Student: The target comes from the ATP-dependent Lon protease of Roseobacteraceae. Its site combines an exposed strand edge with neighbouring loops and helices.

The target sequence is: MNKKPAQPHWAKKIRAAIKAADGGPSETDLAEAPVLNYWRPHMSRRGAPILWGMVSGHPRLAGGWITTSQLVAIDANRAWARTASRWYVLGRQFSDYERSIAMGLGVEETPAGFVQIDVPGYRPLDDLSLLDELLGAWRERMVFNDNGEG

The starting design, a 65-residue minibinder, is: NENFDDEGDPDDFLLIITIVQVVEPEPGKRYRITITIVIRIRPDKDNKWKSKILSITVTVEDLNQ

Computed backbone of the complex, before any changes:
């Protein structure tokens, strides 16, 4: 139980996205997907991972900086991600954005994380190994709560 | 779609840039300079994005104490 019975379609949407991610994206899926550049994982207040980044080619949102719906899977080689809503083609990571800022400022040495983003309601999640663990935990939770163990 | 609405674009976010450099203008005189720049960015369909520098803070720490 769920204390939130008003979201069966949200849970169904997440489970469908997990199933889609298990099969991986087709070439057509990726050709039609928006591209997310300078992407950086974040955590919502509910403990759900999402991506923050600069989007292009989104079917509904104008280009610019966005948060995605809940992230359910990310490619091991970081070529794509699957959220509850759609596939994304992943481009440059946030570290590339940091590097471009460092170059524009003429700074020779910068520690990792010298550029921070404060997105209200979200916290950055820079440890990608932790991200992978969180995605696995969410996957187990959603699969376990869905089935009577088929 | 409740997920979509709950996790859409924020109205504002901050970009916080922190630059730390150690300088030695004279032999044995070392200082740590920290520059913090806070920028507000508003993603907006009509205006794509807006940025405004909210603050630039420079601090200097004497490392020779």
């Amino acid at each position: 139980m769920n204390k939130k019975p008003a979201q069966p379609h949200w849970a169904k949407k997440i489970r469908a996205a997990i199933k889609a991610a298990d099969g991986g994206p087709s070439e057509t899926d990726l050709a039609e997907a928006p591209v997310l550049n300078y992407w950086r994982p974040h955590m919502s207040r509910r403990g759900a991972p999402i991506l923050w980044g600069m989007v292009s080619g989104h079917p509904r949102l104008a280009g610019g900086w966005i948060t995605t719906s809940q992230l359910v899977a990310i490619d091991a080689n970081r070529a794509w991600a699957r959220t509850a809503s759609r596939w994304y083609v992943l481009g440059r990571q946030f570290s590339d954005y940091e590097r471009s800022i460092a170059m524009g400022l003429g700074v020779e040495e910068t520690p990792a994380g010298f550029v921070q983003i404060d997105v209200p309601g979200y916290r950055p999640l820079d440890d990608l190994s932790l991200l992978d663990e969180l995605l696995g935990a969410w996957r187990e939770r959603m699969v376990f709560n869905d089935n009577g163990e088929g | 779609n409740e997920n979509f609405d709950d996790e859409g674009d924020p109205d504002d976010f901050l970009l916080i840039i922190t630059i730390v450099q150690v300088v030695e203008p004279e032999p044995g005189k070392r200082y740590r300079i920290t520059i913090t720049i806070v920028i507000r960015i508003r993603p907006d369909k009509d205006n794509k994005w807006k940025s405004k520098i909210l603050s630039i803070t420079v601090t200097v720490e004497d490392l020779n104490q």

How are the mutants judged?

Tutor: Each is compared with the working design, the best so far. All structures and binding outcomes are computed, not measured. Substitutions always refer to the binder.

Student: In the binder's first strand, T18 forms a backbone hydrogen bond with target F114. Is the binder worse after T18->F?

Tutor: Yes, it is predicted to bind worse. No reliable pose emerges, but losing threonine's strand-favouring beta branch may unsettle the pairing.

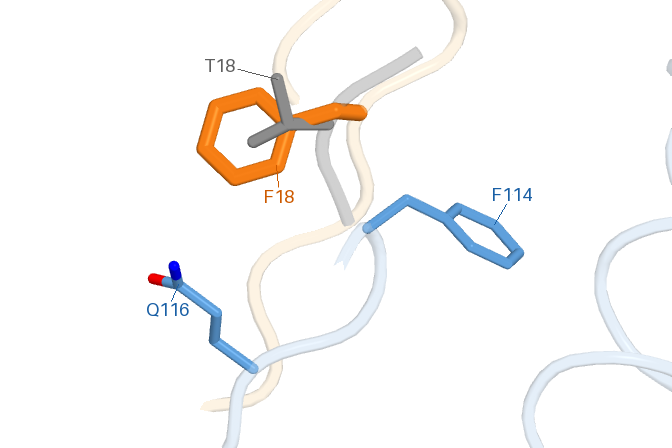
T18->F overlaid on the earlier pose near target F114 and Q116, with the old side chain gray, the new orange and target residues blue. The close-ups each come from a single predicted structure, whose polar contacts are dashed; the text follows the consensus of the predictions, so the two can differ.

Student: Loop residue G8 grazes target T67, while strand residue L14 pairs with and rests against target D118. Does G8->D/L14->P bind about as well as the working design?

Tutor: No, predicted binding is worse, with no dependable placement. Proline lacks the amide hydrogen used in strand pairing, a plausible cause, though neither substitution is isolated.

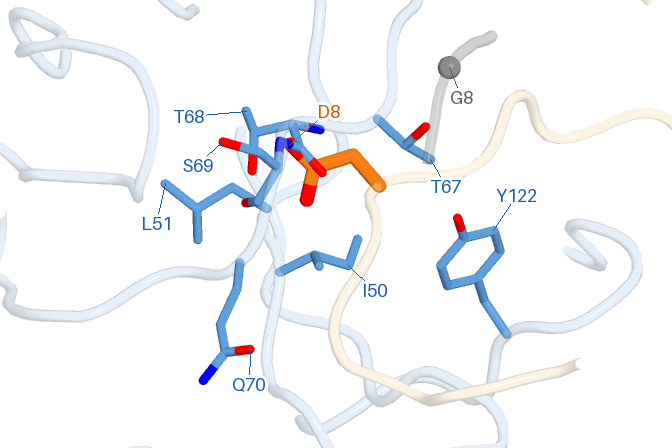
G8->D overlaid on the earlier pose near target T67, T68 and S69.

Student: I16 pairs with the backbone of target Q116. Does I16->V weaken or strengthen binding?

Tutor: It weakens predicted binding and leaves the pose uncertain. Valine also suits strands, so isoleucine's extra bulk may matter.

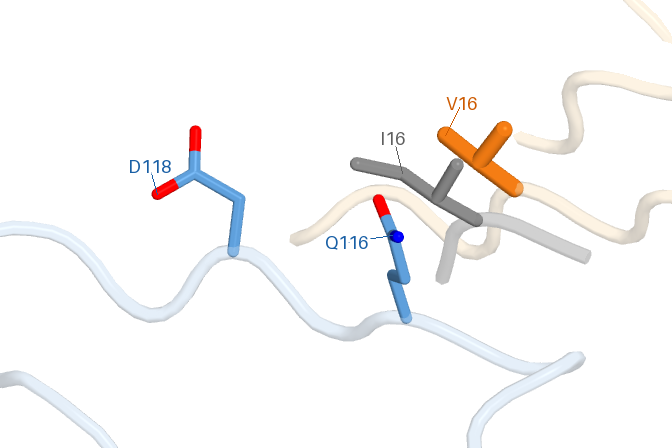
I16->V beside target Q116 and D118.

Student: Loop residues N3, D5 and D6 have no steady target contacts. Is the binder worse after N3->D/D5->E/D6->E?

Tutor: No, it is predicted to bind better and becomes the working design. E5 hydrogen-bonds to target S44, forms a salt bridge with R46 and lies against I50 and S69. Binder D3 and E6 make only glancing contacts, while P10 gains target W65. Glutamate's reach may help, but the credit belongs to the set.

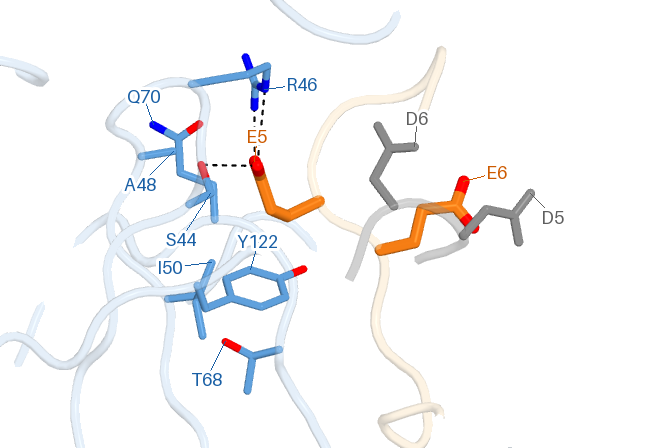
D5->E/D6->E near target S44, R46 and I50, with the old binder overlaid on the new pose.

Student: Loop residue D9 brushes target A62, W65 and I66. D9->N leaves binding about equal: true or false?

Tutor: False; predicted binding is far better, and this becomes the working design. N9 hydrogen-bonds to the backbones of target A62 and W65, and binder E7 gains a salt bridge with target R60. Removing a negative charge beside backbone carbonyls probably helps the loop settle.

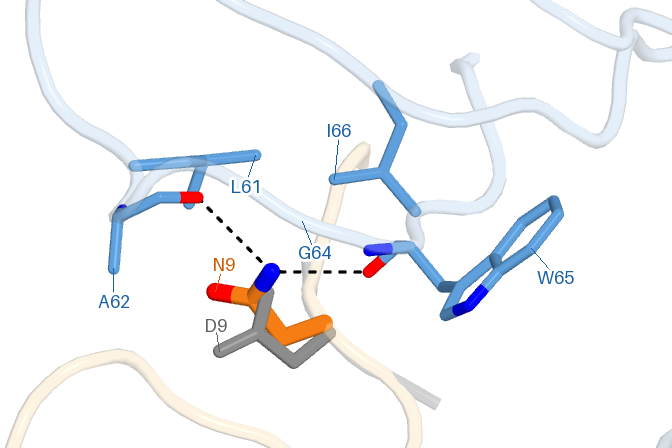
D9->N beside target A62, W65 and I66.

Student: V20, in the first strand, just reaches target E109. Does V20->S weaken or strengthen binding?

Tutor: Neither; modelled binding is steady, so V20 stays. Serine finds no lasting partner, suggesting a peripheral position.

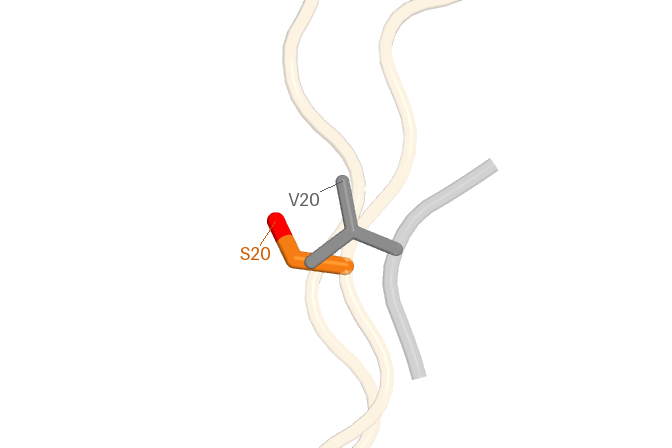
V20->S, with no target residue close enough to draw.

Student: E2, near the binder's amino terminus, grazes target R46. Is E2->D a worse binder?

Tutor: No, it is predicted to bind about the same, and E2 stays. D2 only brushes target K4 and Q7, so neither acid seems to contribute much.

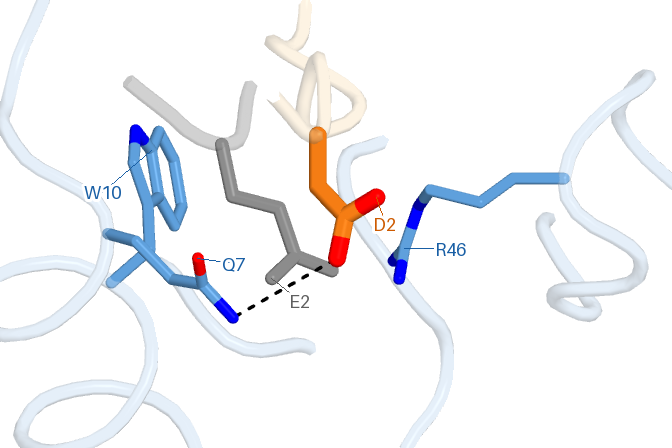
E2->D near target Q7, W10 and R46.

Student: E7 hydrogen-bonds to target H58 and Y88, forms salt bridges with R60 and R86, and touches L61 and T68. Binder G8 pairs with target T67's backbone. Is E7->D/G8->D about equal to the working design?

Tutor: No, predicted binding is worse. D7 keeps only target R60, while D8 takes over target H58, Y88 and R86. Binder E5 loses some packing and N9 a hydrogen bond, suggesting that the loop shifts at its neighbours' expense.

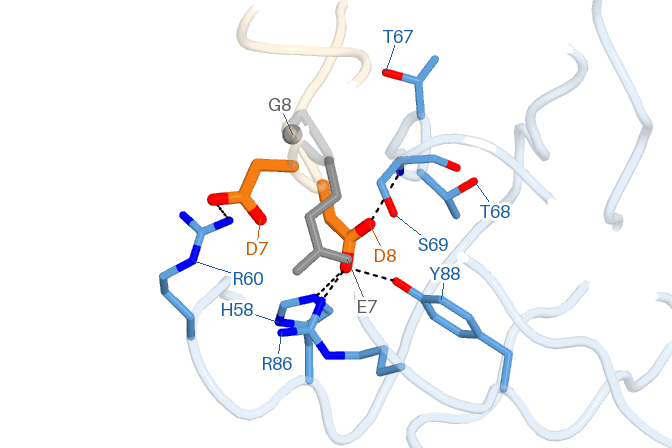
E7->D/G8->D among target H58, R60, R86 and Y88.

Student: L14 and I16 pair with target D118 and Q116. Does L14->Y/I16->G weaken or strengthen binding?

Tutor: It greatly weakens predicted binding, leaving no trustworthy pose. Glycine removes bulk and may loosen the strand, though tyrosine could share the blame.

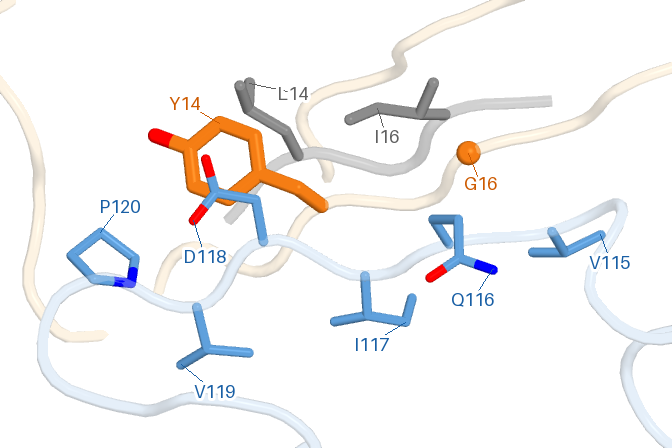
L14->Y/I16->G overlaid on the earlier pose along target V115 to P120.

Student: N9 bonds to the backbones of target A62 and W65, and loop residue D12 skims target P120. Is the binder worse after N9->G/D12->H?

Tutor: No, the prediction is about the same, so neither is kept. G9 loses those bonds, while H12 rests on target P120. Either the changes offset each other, or lacking a charge at binder position 9 matters more than the bonds.

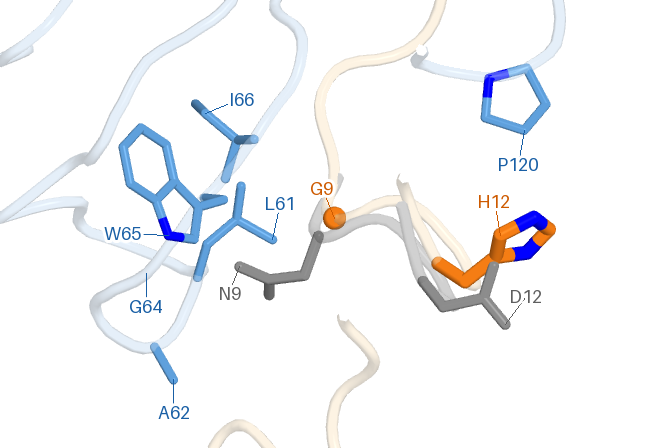
N9->G/D12->H near target A62, W65 and P120.

Student: G8 pairs with target T67, D12 skims target P120, and third-strand W49 lies against target G64 and W65. G8->V/D12->W/W49->D binds about equally: true or false?

Tutor: True in the prediction, and the working design stands. V8 keeps the backbone bond, W12 sits against target P120, and D49 has no steady contact. Packing gained may balance packing lost.

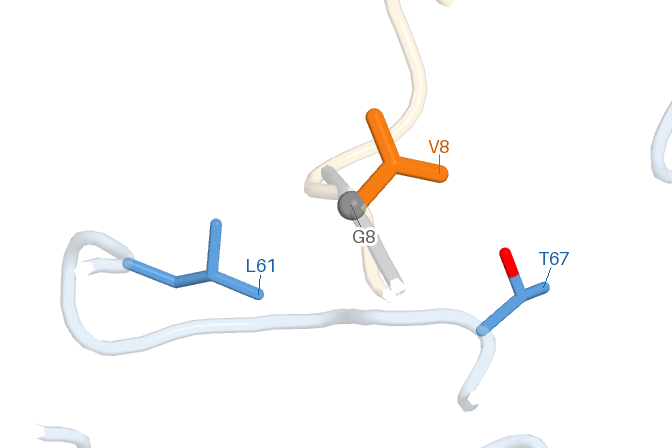
G8->V beside target L61 and T67.

Student: E5 contacts target S44, R46, I50 and S69. Does E5->D weaken or strengthen binding?

Tutor: Neither; computed binding holds, and E5 stays. Aspartate reaches the same four residues, so glutamate's extra length appears unnecessary here.

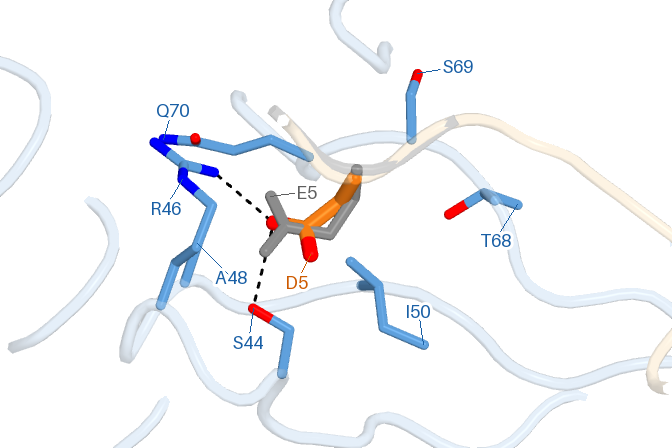
E5->D among target S44, R46, I50 and S69.

Student: E7 occupies the pocket around target R60 and R86, while G8 and I16 pair with target T67 and Q116. Is the binder worse after E7->V/G8->L/I16->Q?

Tutor: Yes, it is predicted to be far worse, with no credible pose. Losing the pocket's acid and the strand's isoleucine could both hurt, but the three effects cannot be separated.

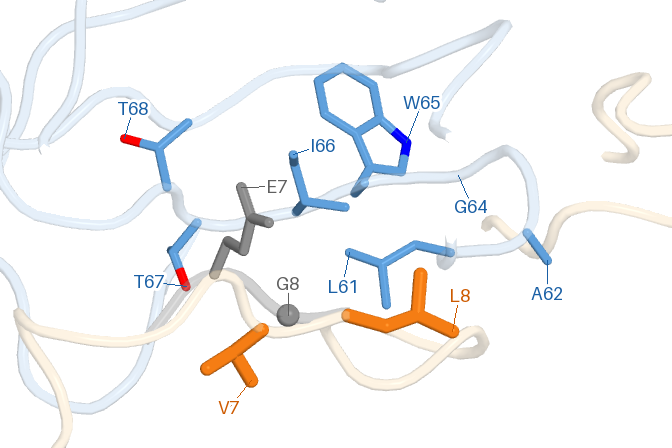
E7->V/G8->L near target L61, T67 and T68.

Student: E5 lies by target S44 and R46. In the first strand, F13 nestles against target W52, W65, I117 and V119, and L15 touches target V115. Does E5->I/F13->Y/L15->F roughly match the working design?

Tutor: No, predicted binding is far worse. I5 keeps some packing but no polar bonds, Y13 loses target V119, and F15 adds target Y97, I101 and I117. Binder P10 and W49 both lose target W65. The added hydroxyl or bulkier ring may disturb the hydrophobic fit, though no single cause is established.

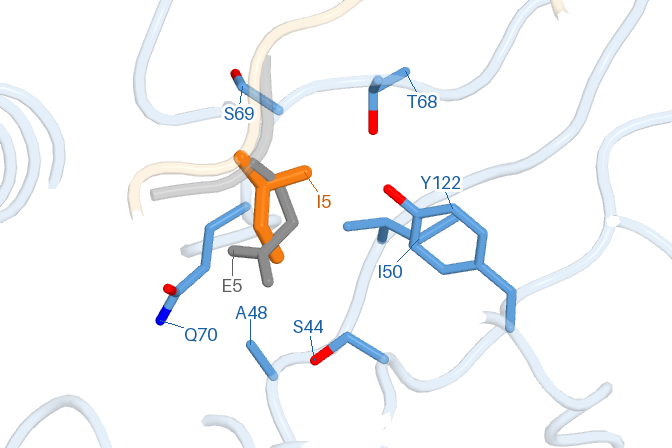
E5->I near target S44, I50 and S69.

Student: Loop residue P10 rests on target W52 and W65, and D12 skims target P120. Does P10->I/D12->Y weaken or strengthen binding?

Tutor: It strengthens predicted binding and becomes the working design. I10 forms a backbone hydrogen bond with target W65 and lies along W65, I66 and T67. Binder Y12 covers target P120, although N9 loses its bond to target W65. Replacing proline supplies an amide hydrogen, which may explain part of the pair's gain.

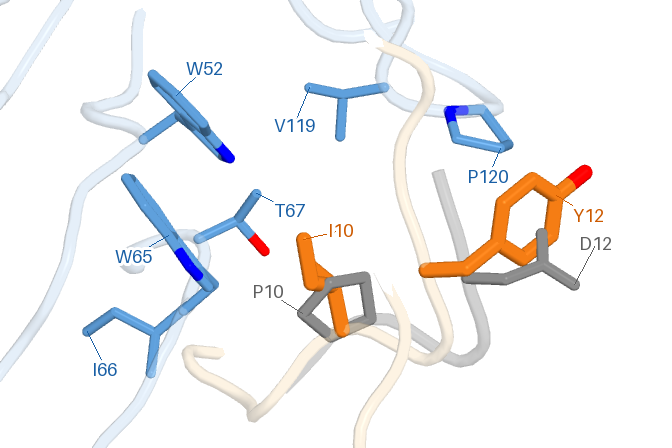
P10->I/D12->Y beside target W65, I66, T67 and P120.

Student: D3's backbone bonds to target R46, E5 engages target S44 and R46, and G8 pairs with target T67. Is the binder worse after D3->N/E5->D/G8->D?

Tutor: Yes, far worse by prediction. N3 loses steady contact, D5 moves to target W10, and D8 keeps its backbone bond. The loop seems to rearrange. G8->D recurs in weaker mutants, making it suspect, but it never appears alone.

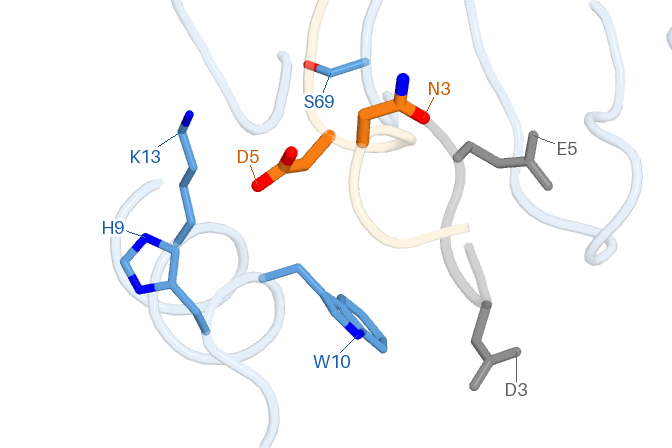
D3->N/E5->D near target H9, W10 and K13, with the old binder overlaid on the new pose.

Student: D3 contacts target R46, and E7 bridges target R60 and R86. D3->E/E7->D binds about equally: true or false?

Tutor: True, as modelled, so the working design stays. E3 only grazes target R46. D7 loses target R60 but bonds to H58, Y88, R86 and the backbone of S69, suggesting that either acid can serve this pocket.

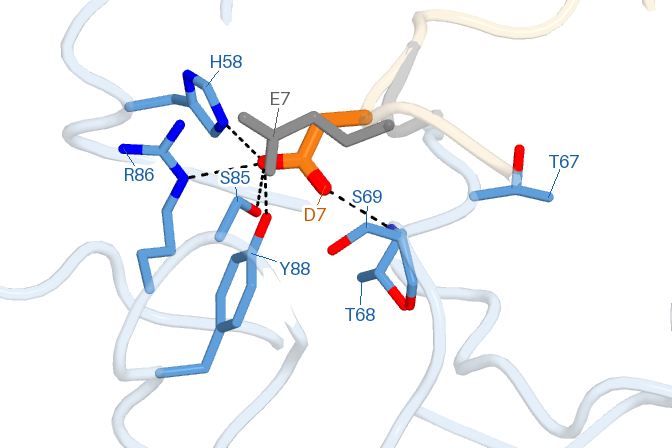
E7->D among target H58, S69, R86 and Y88.

Student: In the loop, F4 lies against target W10 and I14, N9 bonds to target A62, and Y12 covers target P120. Does F4->L/N9->F/Y12->Q weaken or strengthen binding?

Tutor: Neither; predicted binding is steady, and none is kept. L4 retains target W10, Q12 only brushes target P120, and F9 spreads over target L61 to G64 and I66. That new packing may offset the losses.

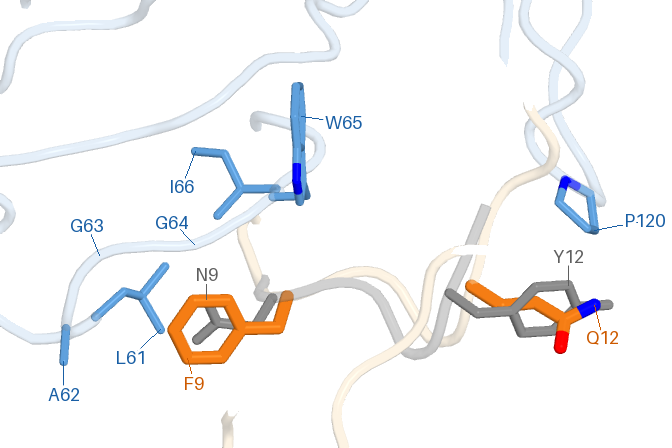
N9->F/Y12->Q near target L61, A62, I66 and P120.

Student: E5 has its hydrogen bond to target S44 and salt bridge with R46. Is the binder worse after E5->W?

Tutor: No, it is expected to bind about the same, and E5 stays. W5 leans on target W10, while binder F4 gains target R46. The salt bridge appears replaceable by packing.

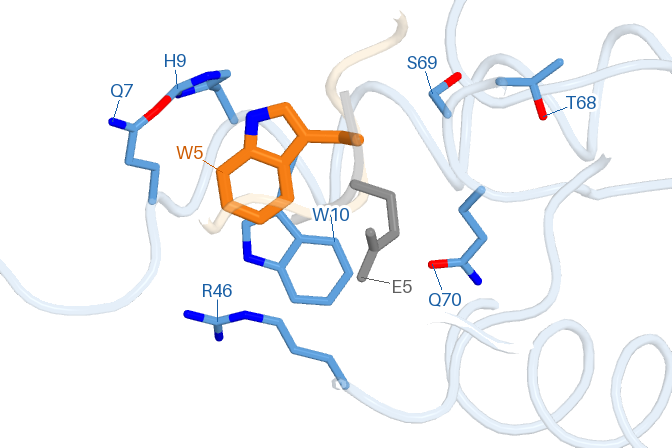
E5->W near target W10, R46 and S69.

Student: Which design is best overall?

Tutor: The one carrying N3->D/D5->E/D6->E/D9->N/P10->I/D12->Y. It is predicted to bind far better than the start, with a confidently modelled interface.

Its sequence is: NEDFEEEGNIDYFLLIITIVQVVEPEPGKRYRITITIVIRIRPDKDNKWKSKILSITVTVEDLNQ

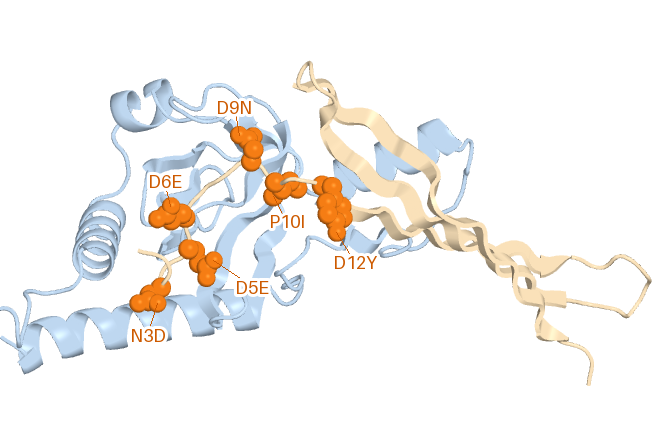
The final complex, with the target pale blue, the binder pale orange and side chains that differ from the start as orange spheres.

Student: What does this target want from a binder?

Tutor: The predictions favour a strand whose positions 14, 16 and 18 pair with target D118, Q116 and F114. The alternating binder residues F13, L15, I17 and I19 supply hydrophobic packing. Isoleucine is preferred to valine at 16, and threonine to phenylalanine at 18.

In the binder's loop, they favour an acid at 7 for the pocket of target H58, R60, R86 and Y88, and an uncharged residue at 9, with asparagine best supported. Isoleucine at 10 and tyrosine at 12 help as a pair, against target W65 and P120. Binder positions 2, 5 and 20 are more forgiving.

They argue against aspartate at binder position 9. With less certainty, because these substitutions come in groups, they also disfavour aspartate at 8, removing the acid at 7, enlarging 13 and 15 together, and putting proline or glycine in the pairing strand.